The starting design is an 87-residue minibinder aimed at dihydrofolate reductase from Planctomycetota. All structures and binding effects described here are computed estimates that only experiments could confirm.

Target sequence: MSNPSVTAPVVLIAAMSHDRVIGSKSGMPWSLPEEYDRYLATVRQGVVVMGRKSYEIFGADLDPHRCVVVTHREKWGSACVAPSVEGALRQAAVTGETIFVAGGASVYQQALPLADRMYLSVIDGDFQGDTWFPAFDPADWRIERQERQAGYSFFDYRRV

Starting binder sequence: NELTEAQKARRALVRAFMLEYAKKMAIEKLGYSPEEAEKIAKAFVEKLSKFLDDKGFGDGDEPQEEIYEDIKEIVWFRLQVFVYRLQ

The binder rests mainly on its third helix. There, Phe77 sits among the target's Met28, Tyr36, Ile57 and Phe58, while Arg78 and Arg85 both form salt bridges with the target's Asp61. From the binder's second helix, Phe51 lies against the target's Glu56, Gly59 and Ala60, and Lys55 against its Tyr55, Trp76 and Gly77.

Each step mutates the template, meaning the best design so far, and is compared with it.

## Step 1: Q80R

Would the Q80R variant be a stronger or a weaker candidate for binding the target? Stronger, the prediction suggests.

The binder's Gln80, on the third helix, hydrogen-bonds to the target's Ser31. Arginine lies against that serine and hydrogen-bonds to the backbone of the target's Met28 and Trp30. Its length and multiple donor groups probably suit the carbonyls of this loop. Although the binder's Lys55 loses touch with the target's Gly77, Q80R joins the template.

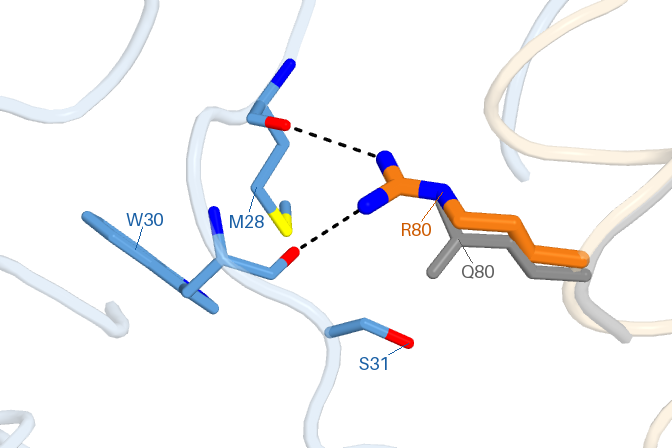
Q80R, with the old side chain in gray, the new one in orange, and the target's Met28, Trp30 and Ser31 in blue. Here and below, any dashes link polar atoms that lie close in one sampled model; the discussion ignores those that don't recur across predictions.

## Step 2: F51L and R78E

What happens to binding in the variant with F51L and R78E? It is predicted to fall sharply.

In the template, the binder's Phe51 covers the target's Glu56, Gly59 and Ala60. The binder's Arg78 pairs with the target's Asp61 and hydrogen-bonds to its Tyr36 and the backbone of its Ile57. The variant cannot be placed reliably, so its contacts are unknown. Glutamate could repel Asp61 and leucine offers less surface, but this step cannot separate the two effects. Neither mutation is kept.

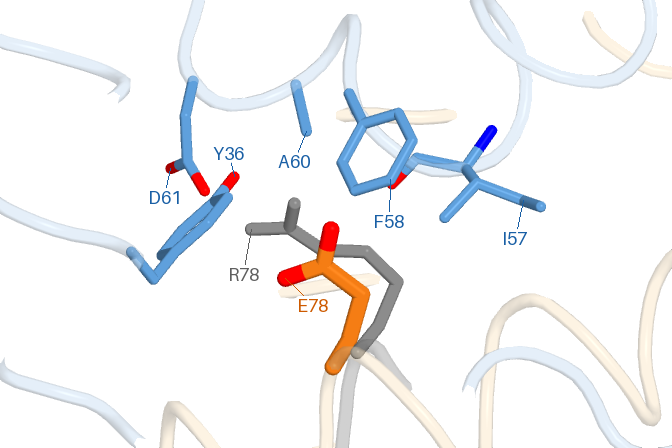
R78E beside the target's Tyr36, Ile57, Phe58, Ala60 and Asp61.

## Step 3: R85L

In which direction does R85L push binding? Steeply downward, by the computed estimate.

Arg85, near the end of the binder's third helix, forms a salt bridge with the target's Asp61. Leucine has no charge to offer, and no dependable binding position emerges for the variant. The charge pair may help hold this end of the helix in place. Arg85 stays.

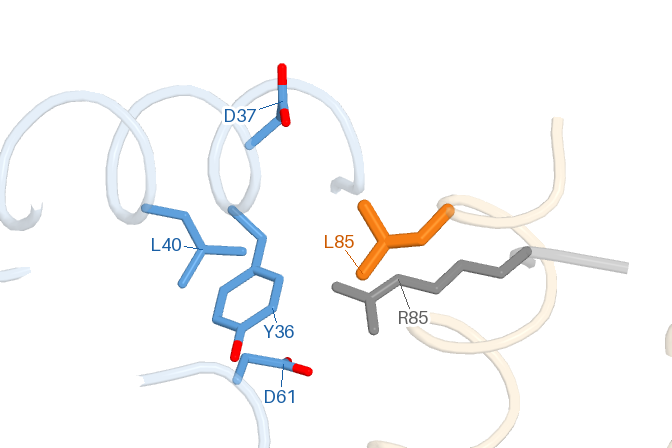
R85L with the target's Tyr36, Asp37, Leu40 and Asp61.

## Step 4: I71L and E73R

Imagine a binder that differs from the template only by I71L and E73R. How would its affinity compare? Its predicted affinity is higher.

Both positions are on the binder's third helix, where residue 71 makes no lasting target contact before or after. Glu73 rests against the target's Gly27 and Ile57. Arginine instead runs along the target's Lys25, Ser26 and Gly27 and hydrogen-bonds to the Lys25 backbone, despite coming near the positive charge of the target's Lys53. This grip on the loop is a plausible explanation, though an indirect contribution from the binder's Leu71 cannot be excluded. Both mutations enter the template.

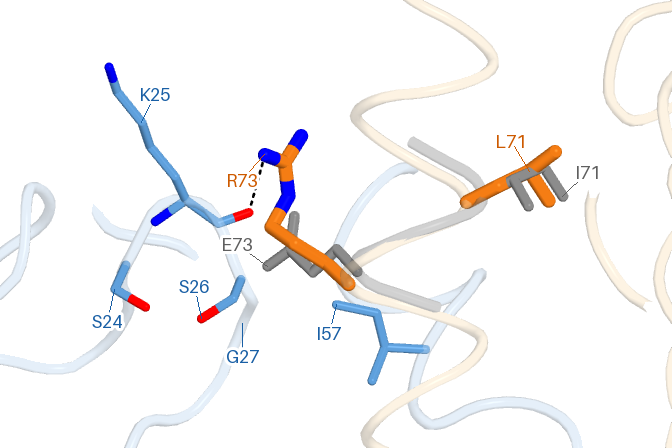
E73R and I71L with the target's Ser24, Lys25, Ser26, Gly27 and Ile57.

## Step 5: F51M and R80E

Do F51M and R80E together weaken or strengthen the association with the target? They are expected to weaken it.

The binder's Phe51 now touches the target's Tyr55, Glu56, Gly59 and Ala60, whereas methionine reaches only Ala60. At binder position 80, glutamate hydrogen-bonds to the target's Ser31 but cannot donate arginine's bonds to the Met28 and Trp30 backbone. Either loss could matter. New packing of the binder's Asp70 on the target's Lys53, and of its Ile74 on the target's Ile57, apparently does not compensate. The template is unchanged.

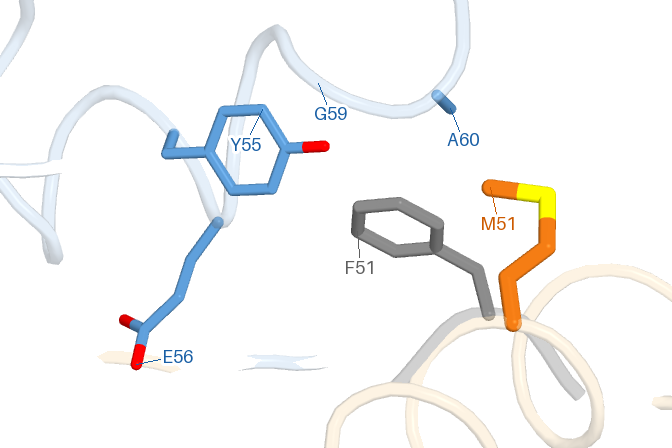
F51M beside the target's Tyr55, Glu56, Gly59 and Ala60.

## Step 6: F77L

Would F77L make a stronger or a weaker candidate for binding? A much weaker one, according to the prediction.

The binder's Phe77 fits into a hydrophobic cluster formed by the target's Met28, Tyr36, Ile57 and Phe58. Leucine loses Tyr36 while keeping the others. It is still hydrophobic, but probably lacks the size and flat aromatic face to fill the space. Phe77 remains.

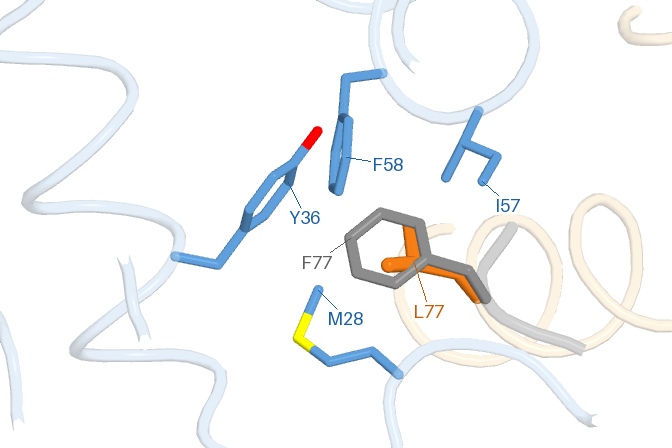
F77L among the target's Met28, Tyr36, Ile57 and Phe58.

## Step 7: D54K and Y84N

What happens to binding with D54K and Y84N? It likely stays put in the model.

Residue 54, on the binder's second helix, only grazes the target's Gly77 with either charge. On the third helix, asparagine rests against the target's Pro33 as Tyr84 does. The binder's Lys55 also gains a backbone hydrogen bond with the target's Trp76. Both mutated positions appear tolerant, although opposing effects could cancel. Neither change is carried forward.

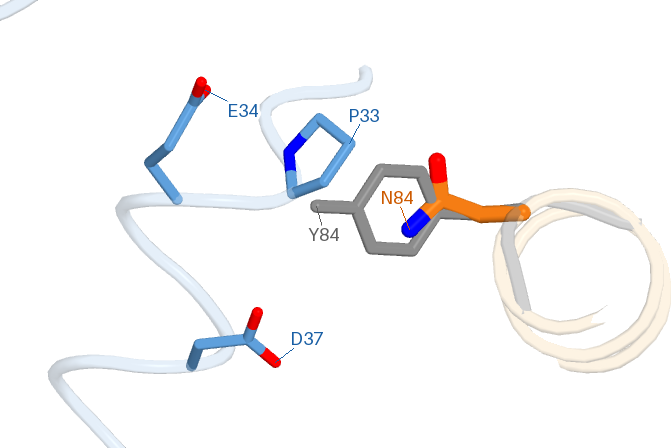
Y84N near the target's Pro33, Glu34 and Asp37.

## Step 8: F51L

In which direction does F51L alone push binding? The prediction points downward.

The binder's Phe51 spans the target's Tyr55, Glu56, Gly59 and Ala60, while leucine merely brushes Ala60. Glycine and alanine leave this helical surface exposed, and a broad ring probably covers it better than a shorter, branched side chain. The template keeps Phe51.

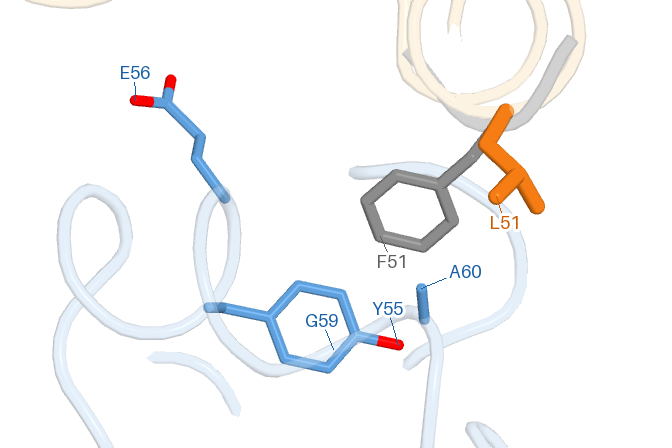
F51L with the target's Tyr55, Glu56, Gly59 and Ala60.

## Step 9: E62Q and D70N

Suppose the template changes only by E62Q and D70N. How would its affinity compare? The computed affinity is much lower.

Glu62, in a binder loop, forms a salt bridge with the target's Arg73. Asp70, on the binder's third helix, forms another with the target's Lys53, though it also sits near the target's negative Glu56. The neutral amides lose both bridges: Gln62 just skims the target's Arg52, and Asn70 hardly meets Lys53. Since shape changes little, lost charge is the likely cause, but each mutation's share is unknown. Both acids stay.

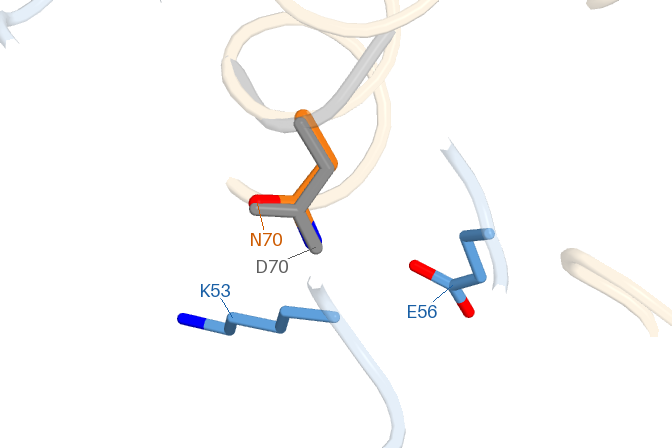
D70N beside the target's Lys53 and Glu56.

## Step 10: R78M

Does R78M weaken or strengthen the association? It is predicted to weaken it greatly.

Methionine is long and flexible, but cannot reproduce the salt bridge from the binder's Arg78 to the target's Asp61, or its hydrogen bonds to the target's Tyr36 and Ile57 backbone. The variant has no trustworthy modelled placement. Together with step 2, this suggests that the site needs a positive hydrogen-bond donor, and that length alone is insufficient. Arg78 is retained.

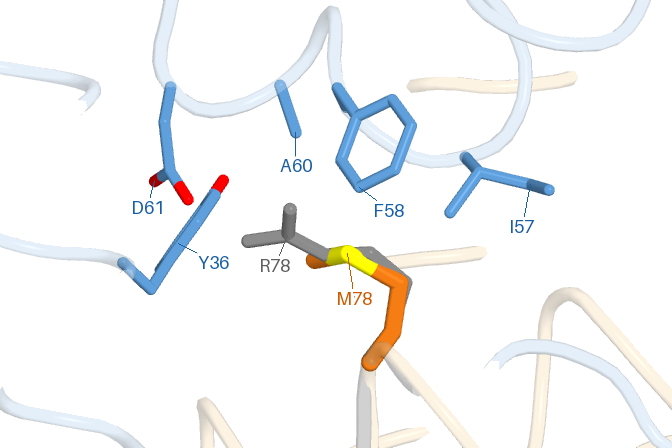
R78M, with the variant laid onto the earlier design's pose, beside the target's Tyr36, Ile57, Phe58, Ala60 and Asp61.

## Step 11: F77Y

Would the F77Y variant be a stronger or a weaker candidate? Weaker, it seems from the model.

Tyrosine at binder position 77 touches the target's Met28, Tyr36, Ile57 and Phe58 just as phenylalanine does, so the contacts do not explain the result. The added hydroxyl may crowd the cluster or be costly to bury. With leucine also faring worse, the site seems selective for both shape and polarity. Phe77 stays.

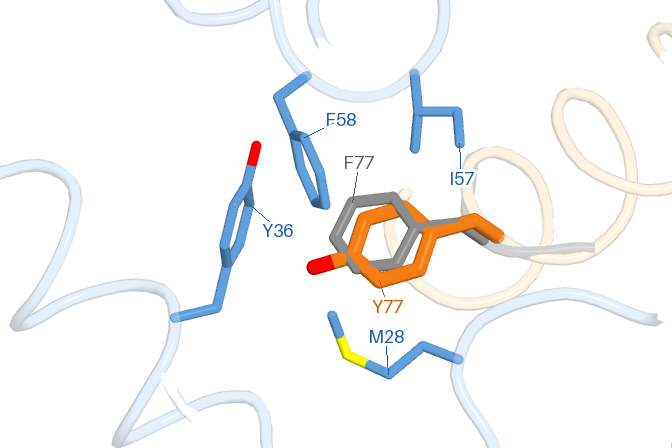
F77Y among the target's Met28, Tyr36, Ile57 and Phe58.

## Step 12: Y32K and D54E

What happens to binding with Y32K and D54E? It is expected to remain about the same.

Residue 32, in a binder loop, has no consistent target contact as tyrosine or lysine. The binder's Asp54 grazes the target's Gly77, and glutamate extends that faint contact to Ser78. The binder's Phe51 loses the target's Tyr55 without an evident net cost. Both mutations probably lie too far out to matter, and neither is adopted.

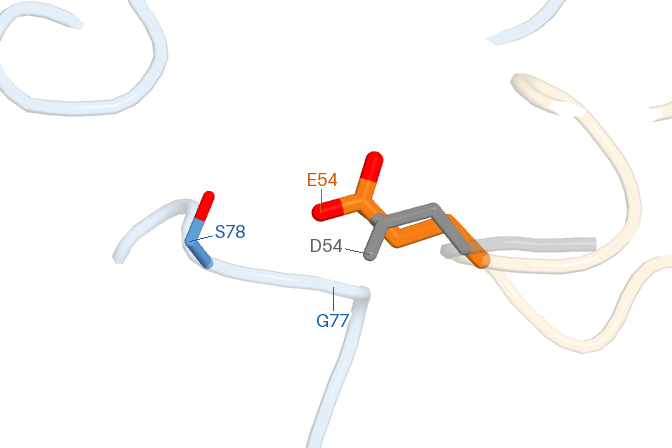
D54E near the target's Gly77 and Ser78.

## Step 13: K55I

In which direction does K55I push binding? Upward, the computation indicates.

Lys55, on the binder's second helix, leans on the target's Tyr55 and Trp76. Isoleucine keeps both and adds the target's Glu56 and Gly77, while the binder's Asp70 gains packing against the target's Lys53. A branched hydrophobic side chain probably suits this aromatic patch better than a flexible, charged one. K55I joins the template.

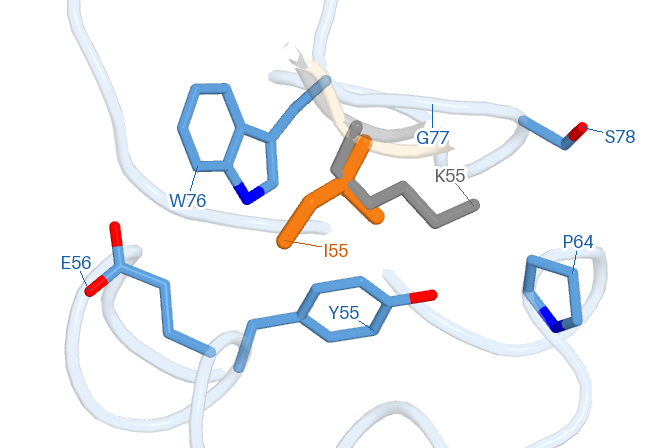
K55I with the target's Tyr55, Glu56, Pro64, Trp76, Gly77 and Ser78.

## Step 14: F51L

Imagine F51L in the template that now carries Ile55. How would its affinity compare? Its modelled affinity is lower.

Leucine at binder position 51 packs against the target's Ala60 but gives up the ring's contacts with Tyr55, Glu56 and Gly59. The binder's Ile55 also loses the target's Gly77. A more hydrophobic neighbour apparently does not make up for the missing ring, and Phe51 is kept.

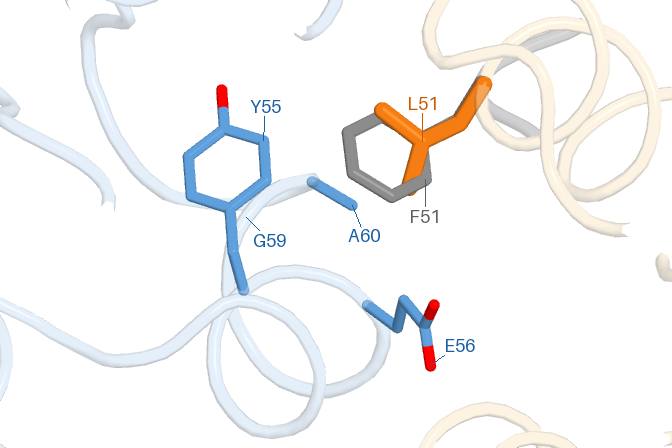
F51L beside the target's Tyr55, Glu56, Gly59 and Ala60.

## Step 15: E69D

Does E69D weaken or strengthen the association? It is predicted to do neither.

Glu69, on the binder's third helix, only brushes the target's Lys25, and aspartate does likewise. The charge is preserved, and shortening such a marginal side chain probably changes little. The template keeps Glu69.

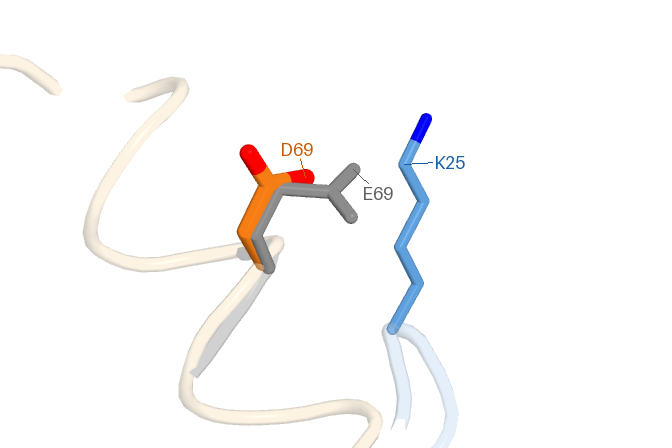
E69D near the target's Lys25.

## Step 16: K72E

Would K72E make a stronger or a weaker candidate? Neither; the two seem equivalent in the prediction.

Lys72, on the binder's third helix, makes a glancing contact with the target's Ser26, while glutamate makes no steady contact. Reversing the charge probably matters little because this position has no charged partner on the target. K72E is not carried forward.

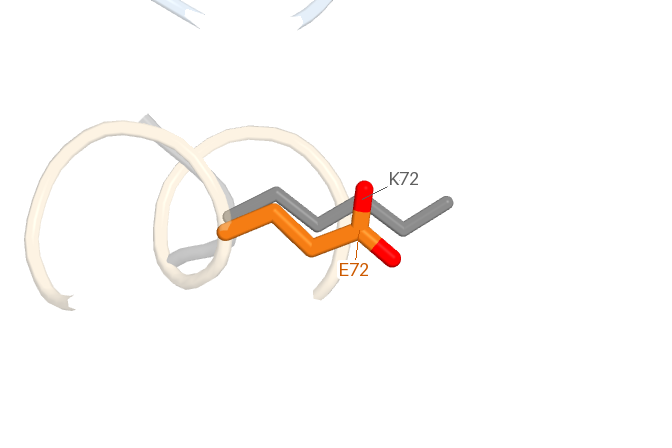
K72E, with no target residue close enough to be drawn.

## The resulting design

The best design is the template from step 13, carrying K55I, I71L, E73R and Q80R. It is predicted to bind far better than the starting design, and its interface is modelled with confidence.

Final binder sequence: NELTEAQKARRALVRAFMLEYAKKMAIEKLGYSPEEAEKIAKAFVEKLSKFLDDIGFGDGDEPQEEIYEDLKRIVWFRLRVFVYRLQ

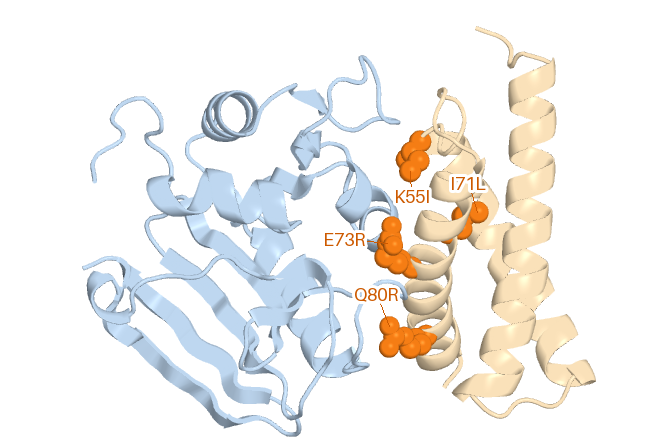
The whole final complex, with the target in pale blue, the binder in pale orange, and side chains that differ from the start as orange spheres.

## What this target wants

The predictions favor phenylalanine at binder position 77, within the target's hydrophobic cluster, and at position 51, across the target helix around Gly59. Beside the latter, isoleucine at binder position 55 suits the target's Tyr55 and Trp76.

They also favor matched charges. The binder's Arg78 and Arg85 face the target's Asp61. In the final model, the binder's Glu62 pairs with the target's Arg52 and Arg73, and its Glu66 and Asp70 with the target's Lys53. Arginines at binder positions 73 and 80 hydrogen-bond to the backbone of the target loop from Lys25 to Trp30, though Arg73 is tested only alongside Leu71.

The changes to avoid, by these predictions, are leucine at binder position 51, leucine or tyrosine at 77, loss of arginine at 78 or 85, and neutralizing 62 and 70 together. Binder positions 32, 54, 69, 72 and 84 appear to tolerate the substitutions tried, with no predicted gain.